Side-chain swaps in a minibinder for endoribonuclease YbeY

The target was YbeY from Nitrospirota, an endoribonuclease of a family involved in ribosomal RNA maturation. Its site combined helices and loops, with both nonpolar and charged side chains. The structures and binding effects described here, however reasonable, were computed and not measured.

Target sequence, possibly a single domain: MKVLIQNRQKPTKLNLQKIKRDSAALLRLLGLKDAELSLLLVDDGRMKELNHKYRGIDRATDVLSFPQIQNKIQDTRFRIQDKKNRASCIVHRASLASLVLGDVVINLQAVKRQAPEHGLSFNEELRWLLVHGVLHLIGYDHERSKYAERKMRSKEKELRGYLGRSKN

Starting binder, 72 residues: SYEPLLYYIANQPPEVKEQFLQNLKKLGVSDSDIEILRGLFKEFTDNAKDPEKQDQVLKKIVKKIEEIAAKL

A model of the two together, with the target as the first chain:
Amino acid sequence: MKVLIQNRQKPTKLNLQKIKRDSAALLRLLGLKDAELSLLLVDDGRMKELNHKYRGIDRATDVLSFPQIQNKIQDTRFRIQDKKNRASCIVHRASLASLVLGDVVINLQAVKRQAPEHGLSFNEELRWLLVHGVLHLIGYDHERSKYAERKMRSKEKELRGYLGRSKN
Amino acid sequence: SYEPLLYYIANQPPEVKEQFLQNLKKLGVSDSDIEILRGLFKEFTDNAKDPEKQDQVLKKIVKKIEEIAAKL
Repeated sequence: MKVLIQNRQKPTKLNLQKIKRDSAALLRLLGLKDAELSLLLVDDGRMKELNHKYRGIDRATDVLSFPQIQNKIQDTRFRIQDKKNRASCIVHRASLASLVLGDVVINLQAVKRQAPEHGLSFNEELRWLLVHGVLHLIGYDHERSKYAERKMRSKEKELRGYLGRSKN
Repeated sequence: SYEPLLYYIANQPPEVKEQFLQNLKKLGVSDSDIEILRGLFKEFTDNAKDPEKQDQVLKKIVKKIEEIAAKL
């Protein structure tokens, strides 16, 4: 897997290694261990610019997701047989190592404000937005219906639970 | 669990889904099973405005993958 992190903000002190570990663990939990994810960490000003440019909304938000429009699938034959979880194995091999999911943009000033409102630590809130943004990249959507919203919220809770257990 | 990955693939452009099917064929999946999967991916796309129906179709895809895996 490949997690590319660009820190484009100064106001918030970060543990980039923890963010990278959480992102890698998230991709493994989703069966995307060979995919590429790009993370862009920004402040309110940059997020407002992006939200305006791409959504026409003149305010900062907490997270934006930009799915990769075009992917190329490569031959990734590296393990032929795993009799346990054969279905998982064939799906994984057929899906490829070079799949680029897209970009998740996280506003760290929003994380800092929202964490206490949710009764969460900074890292717990950041993890939540990371999960939320990646679920959008793979096609989850909380706006199409109440069913879609419940499905996404349920998946967020599941993933956040697993990531919370793997301390550090 | 591989269901989130299948969901991702099902939401991709036709070129990505077709390459996924061709990779399954390279792994030994029969032409008839590939055609069934292709039809299920089309049904998923045709229900883009009905997420509950899309999830039902996704479960059919999962079930078909399980059947295919048992034969390999």

The starting binder had no reliable pose on the target. It served as the initial working design, and each candidate was compared with the working design of the moment.

The first candidate, S1V+L5Y+L27W+A69R, was predicted to bind worse. These swaps enlarged side chains at the binder's N-terminus and in helices 1, 2 and 4. Neither version docked convincingly, so contacts could not explain the decline.

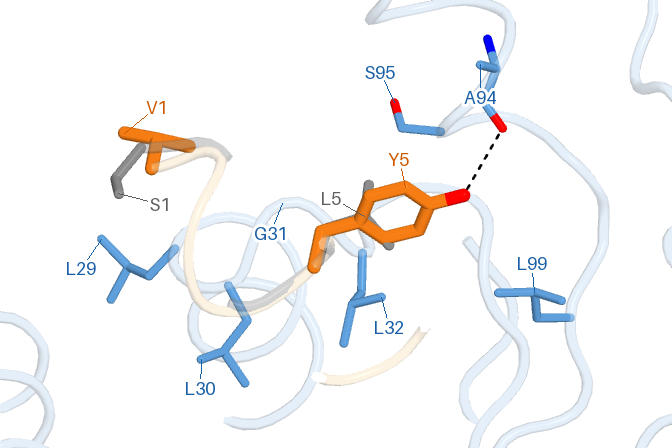
L5Y and S1V near target L29, L30, G31 and L32, with old side chains gray, new ones orange and target residues blue. Only one of the repeated predictions is pictured each time, with dashes for its possible hydrogen bonds; the text counts only contacts that most of the models share.

P4D strengthened the modelled interaction and became the working design. A defined pose appeared, with the new aspartate in helix 1 lying against target L30 and forming a salt bridge with target K155. Charge pairing probably helped anchor the helix, and removing proline also restored a backbone NH.

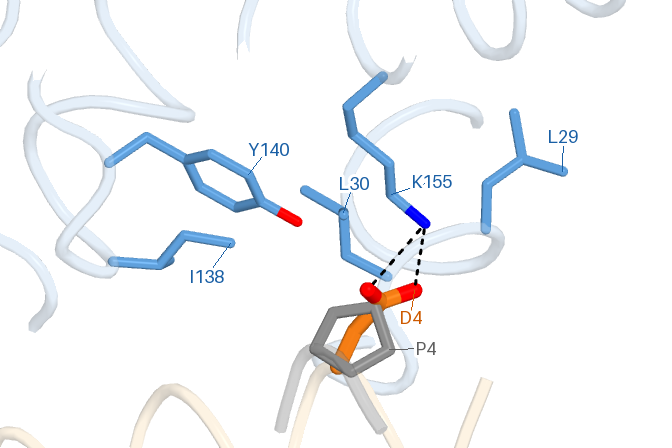
P4D with target L29, L30, I138, Y140 and K155.

D4F was predicted to bind far worse. Phenylalanine could not reproduce the salt bridge to target K155, and the pose became uncertain again. The benefit of aspartate therefore seemed to involve its charge or small size, beyond the mere removal of proline.

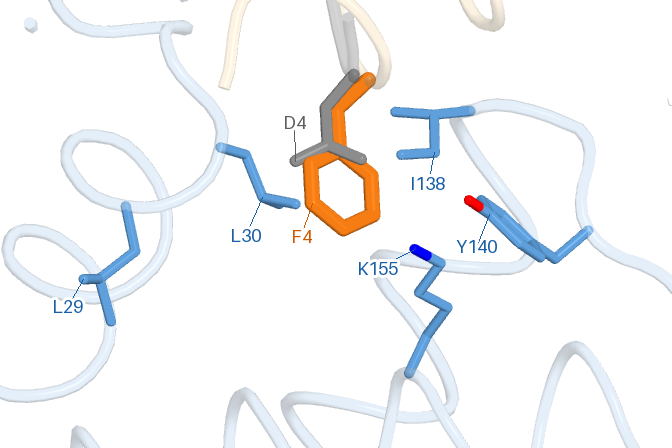
D4F with target L29, L30, I138, Y140 and K155.

With Y2W+Q19K, the modelled interaction grew stronger, and both swaps were kept. Tryptophan in helix 1 covered target A87, S88 and V91, as tyrosine had. Lysine in helix 2 retained glutamine's contact with target I73 and added a salt bridge to target D75, while binder L5 gained a backbone hydrogen bond with target L30. Either the larger ring or the new charge could have been responsible.

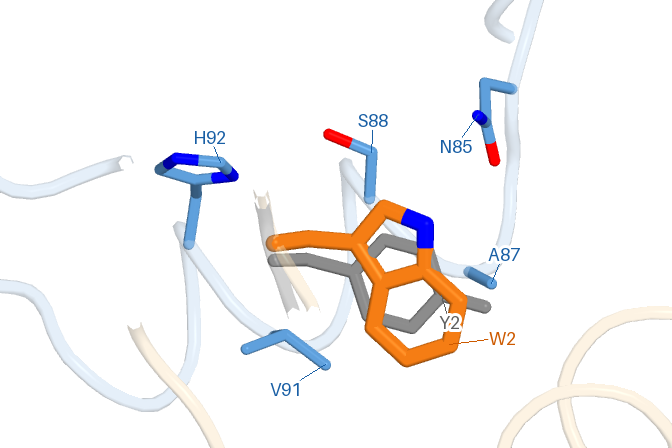
Y2W with target N85, A87, S88, V91 and H92.

E52I+L72M left predicted binding about the same and was set aside. Isoleucine in helix 4 rested on target Y147 just as glutamate had, suggesting that this contact needed no charge. The binder's terminal residue moved from target I80 to N85.

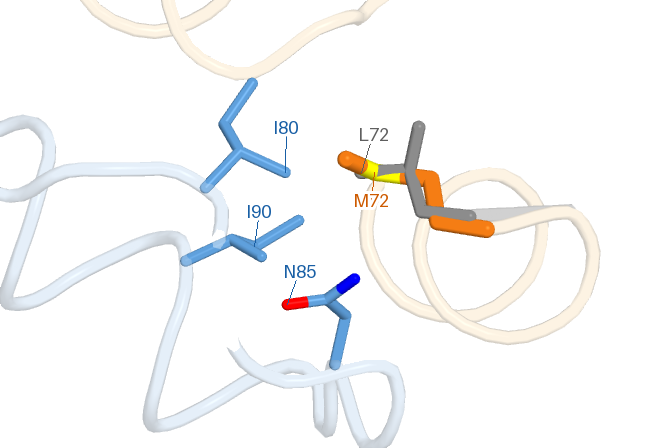
L72M with target I80, N85 and I90.

L24R made the modelled interaction much weaker. Leucine in helix 2 had nestled against target I90 and A94, whereas the arginine variant found no dependable pose. A long, charged side chain was probably costly to bury on that nonpolar surface.

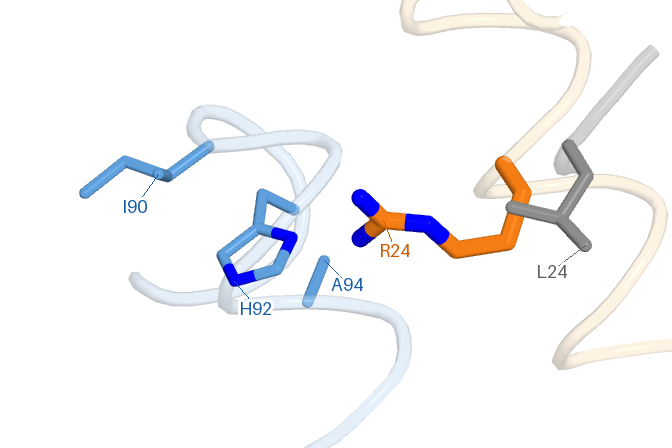
L24R with target I90, H92 and A94.

The candidate L24E+L27F+A48E+Q54N was also predicted to bind far worse. Binder L24 and L27 had shared target I90 and A94, while the backbone of loop residue A48 and Q54 in helix 4 had hydrogen-bonded to target R144. No clear pose survived. Charge at position 24 was again a suspect, but the other swaps could have contributed.

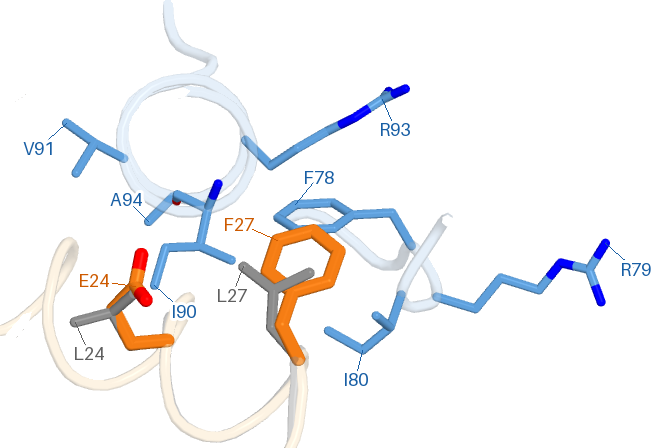
L27F and L24E laid onto the earlier pose, with target F78, I80, I90, R93 and A94.

Y8Q+A69S sharply weakened the modelled interaction. Tyrosine in helix 1 had lain against target L32, L99, L101 and I138 and hydrogen-bonded to target N71, while alanine in helix 4 had touched target R86 and A87. Both replacements were more polar, and the docking became unreliable. Losing the ring from a hydrophobic patch was a plausible cause, though it was not tested alone.

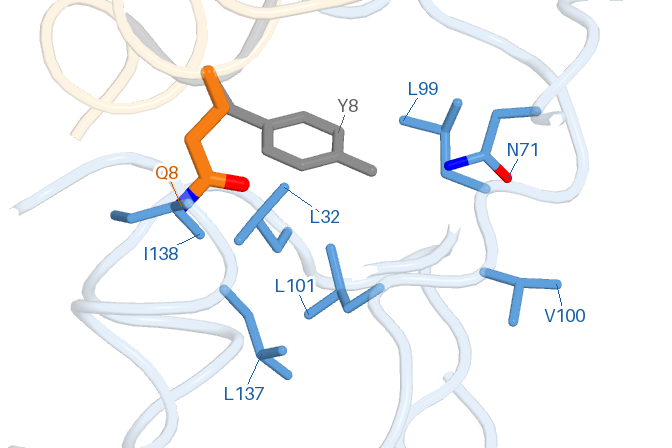
Y8Q laid onto the earlier pose, with target L32, N71, L99, L101 and I138.

Predicted binding was much worse for F20T+D55M. Phenylalanine in helix 2 had covered target V91 and A94. Aspartate in helix 4 had made a hydrogen bond to target Y147 and a salt bridge to target K151. Threonine offered less nonpolar surface and methionine no charge, so either might explain why the candidate lacked a settled pose.

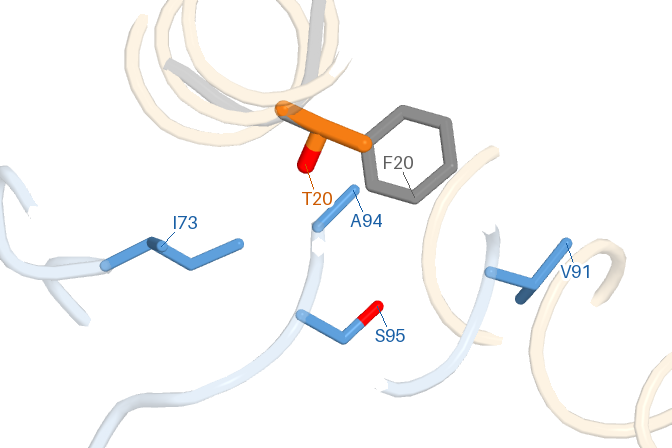
F20T laid onto the earlier pose, with target I73, V91, A94 and S95.

L27N was predicted to bind better and was carried forward. Leucine in helix 2 had leaned on target F78, I90, R93 and A94. Asparagine instead hydrogen-bonded to the backbone of target T76 and F78 and lay against R77 and F78 in that loop. Binder N23 also gained a hydrogen bond to target T76, although binder Q54 lost its bond to target R144. A short amide apparently suited the loop's exposed backbone better than a hydrocarbon did.

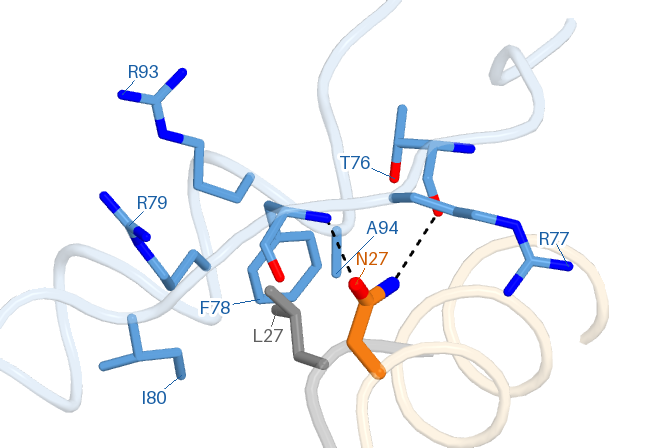
L27N with target T76, R77, F78, R93 and A94.

I65L made no appreciable difference to the modelled interaction and was not adopted. Isoleucine in helix 4 had sat against target A87 and I90, while leucine only grazed those residues and V91. New contacts from binder A69 and L72 may have compensated.

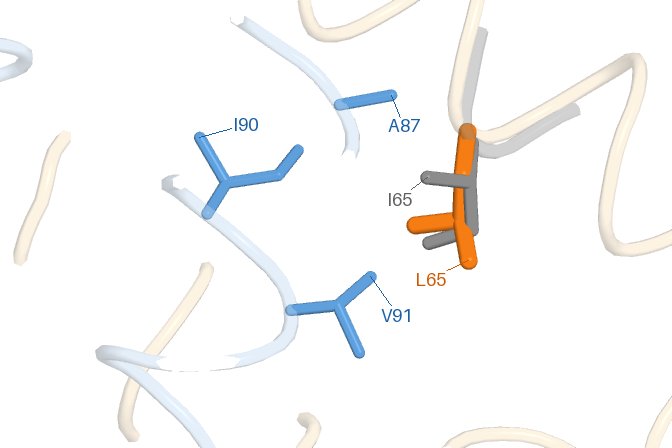
I65L with target A87, I90 and V91.

After A69K, the modelled interaction was far weaker. Alanine had fitted against target R86 and A87, with a backbone hydrogen bond to R86. Lysine held no lasting contact, and binder W2 and L5 lost packing on the same target helix. Its length, or its positive charge near target R86, probably disturbed a close fit.

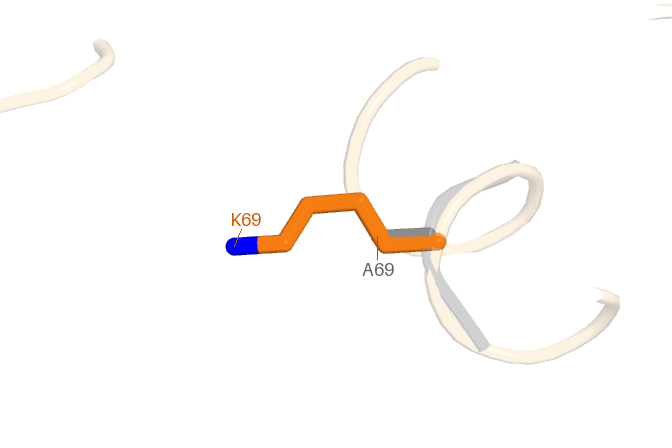
A69K, with the old binder laid onto the new pose and no target residue close enough to draw.

L5R+Y7M+V16I+N27M was predicted to bind worse. In helix 1, R5 still met target V91 and H92 and added hydrogen bonds and a salt bridge to target D34, but M7 lacked tyrosine's hydrogen bonds to target K151 and the G139 backbone. In helix 2, I16 kept valine's contacts with target N71 and I73 and added K72. Binder M27 turned back toward target I90, R93 and A94, giving up the bonds to the loop. These losses may have outweighed the arginine's gains, though no single swap could be blamed.

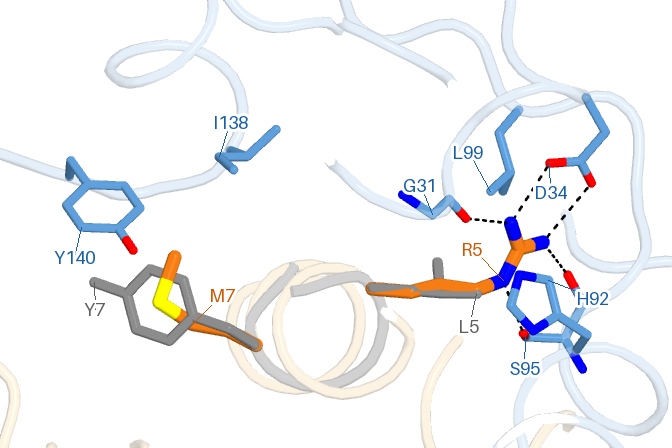
L5R and Y7M with target G31, D34, H92, S95, I138 and Y140.

G39K left predicted binding essentially unchanged, and the working design stood. Neither glycine nor lysine at this helix 3 position had persistent contact with the target.

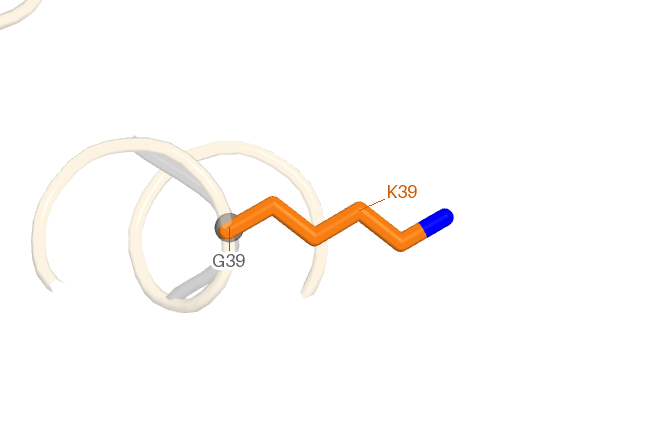
G39K, with no target residue close enough to draw.

For E66P, the modelled interaction was about as strong as before, and the swap was not retained. Glutamate had only brushed target A87, whereas proline sat against it, and binder A69 shifted from target A87 to I90. Proline often disrupts helices but seemed tolerated near the end of helix 4.

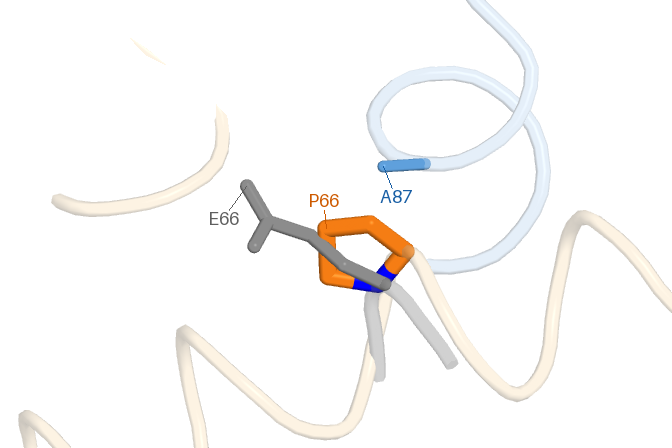
E66P with target A87.

Y8F+G39K+I65L+L72M strengthened the modelled interaction and became the working design. Phenylalanine kept tyrosine's packing on target L99, L101 and I138 without the hydrogen bond to target N71. Binder K39 stayed clear of the target, L65 touched it only lightly, and M72 added target I90 to its contact with I80. The ring thus seemed to matter more than its hydroxyl. G39K and I65L had each been neutral alone, as had L72M alongside E52I, which hinted at Y8F as the cause without isolating it.

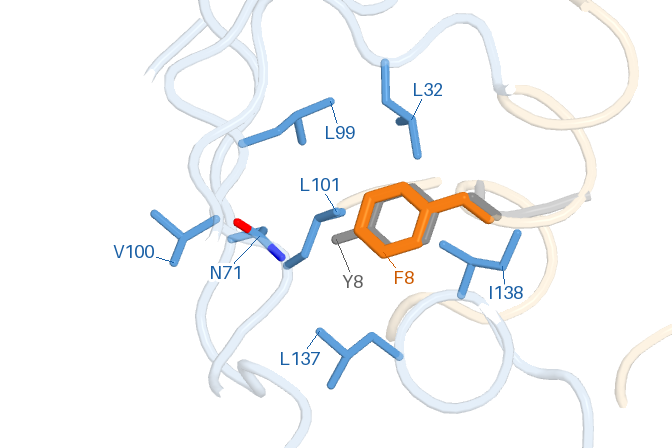
Y8F with target L32, N71, L99, L101 and I138.

This candidate was the best overall, carrying Y2W+P4D+Y8F+Q19K+L27N+G39K+I65L+L72M. It had a confidently modelled interface and was predicted to bind far better than the start.

Final binder: SWEDLLYFIANQPPEVKEKFLQNLKKNGVSDSDIEILRKLFKEFTDNAKDPEKQDQVLKKIVKKLEEIAAKM

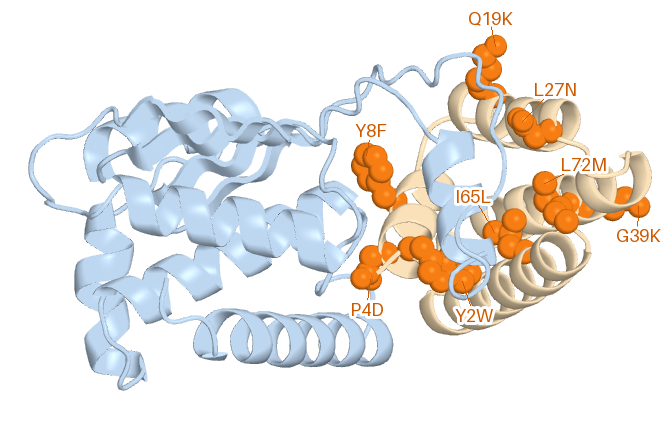
The final complex, with the target pale blue, the binder pale orange and side chains that differ from the start as orange spheres.

The predictions favored a nonpolar center bordered by matched polar groups. Single swaps gave the clearest preferences: aspartate at binder position 4 for target K155, leucine at 24 for target I90 and A94, asparagine at 27 for the target backbone at T76 and F78, and alanine at 69 beside target R86 and A87. Combined swaps lent less certain support to aromatic rings at binder positions 2 and 20 around target V91, and at 8 against target L99, L101 and I138. They similarly supported binder K19 opposite target D75, and binder Y7 and D55 near target K151.

The models disfavored charge at binder position 24, proline or phenylalanine at 4, and lysine at 69. Removing the rings at 8 or 20, or placing bulky nonpolar residues at 27, also accompanied weaker predicted binding. Binder positions 39, 52, 65 and 66 appeared tolerant of the swaps tried.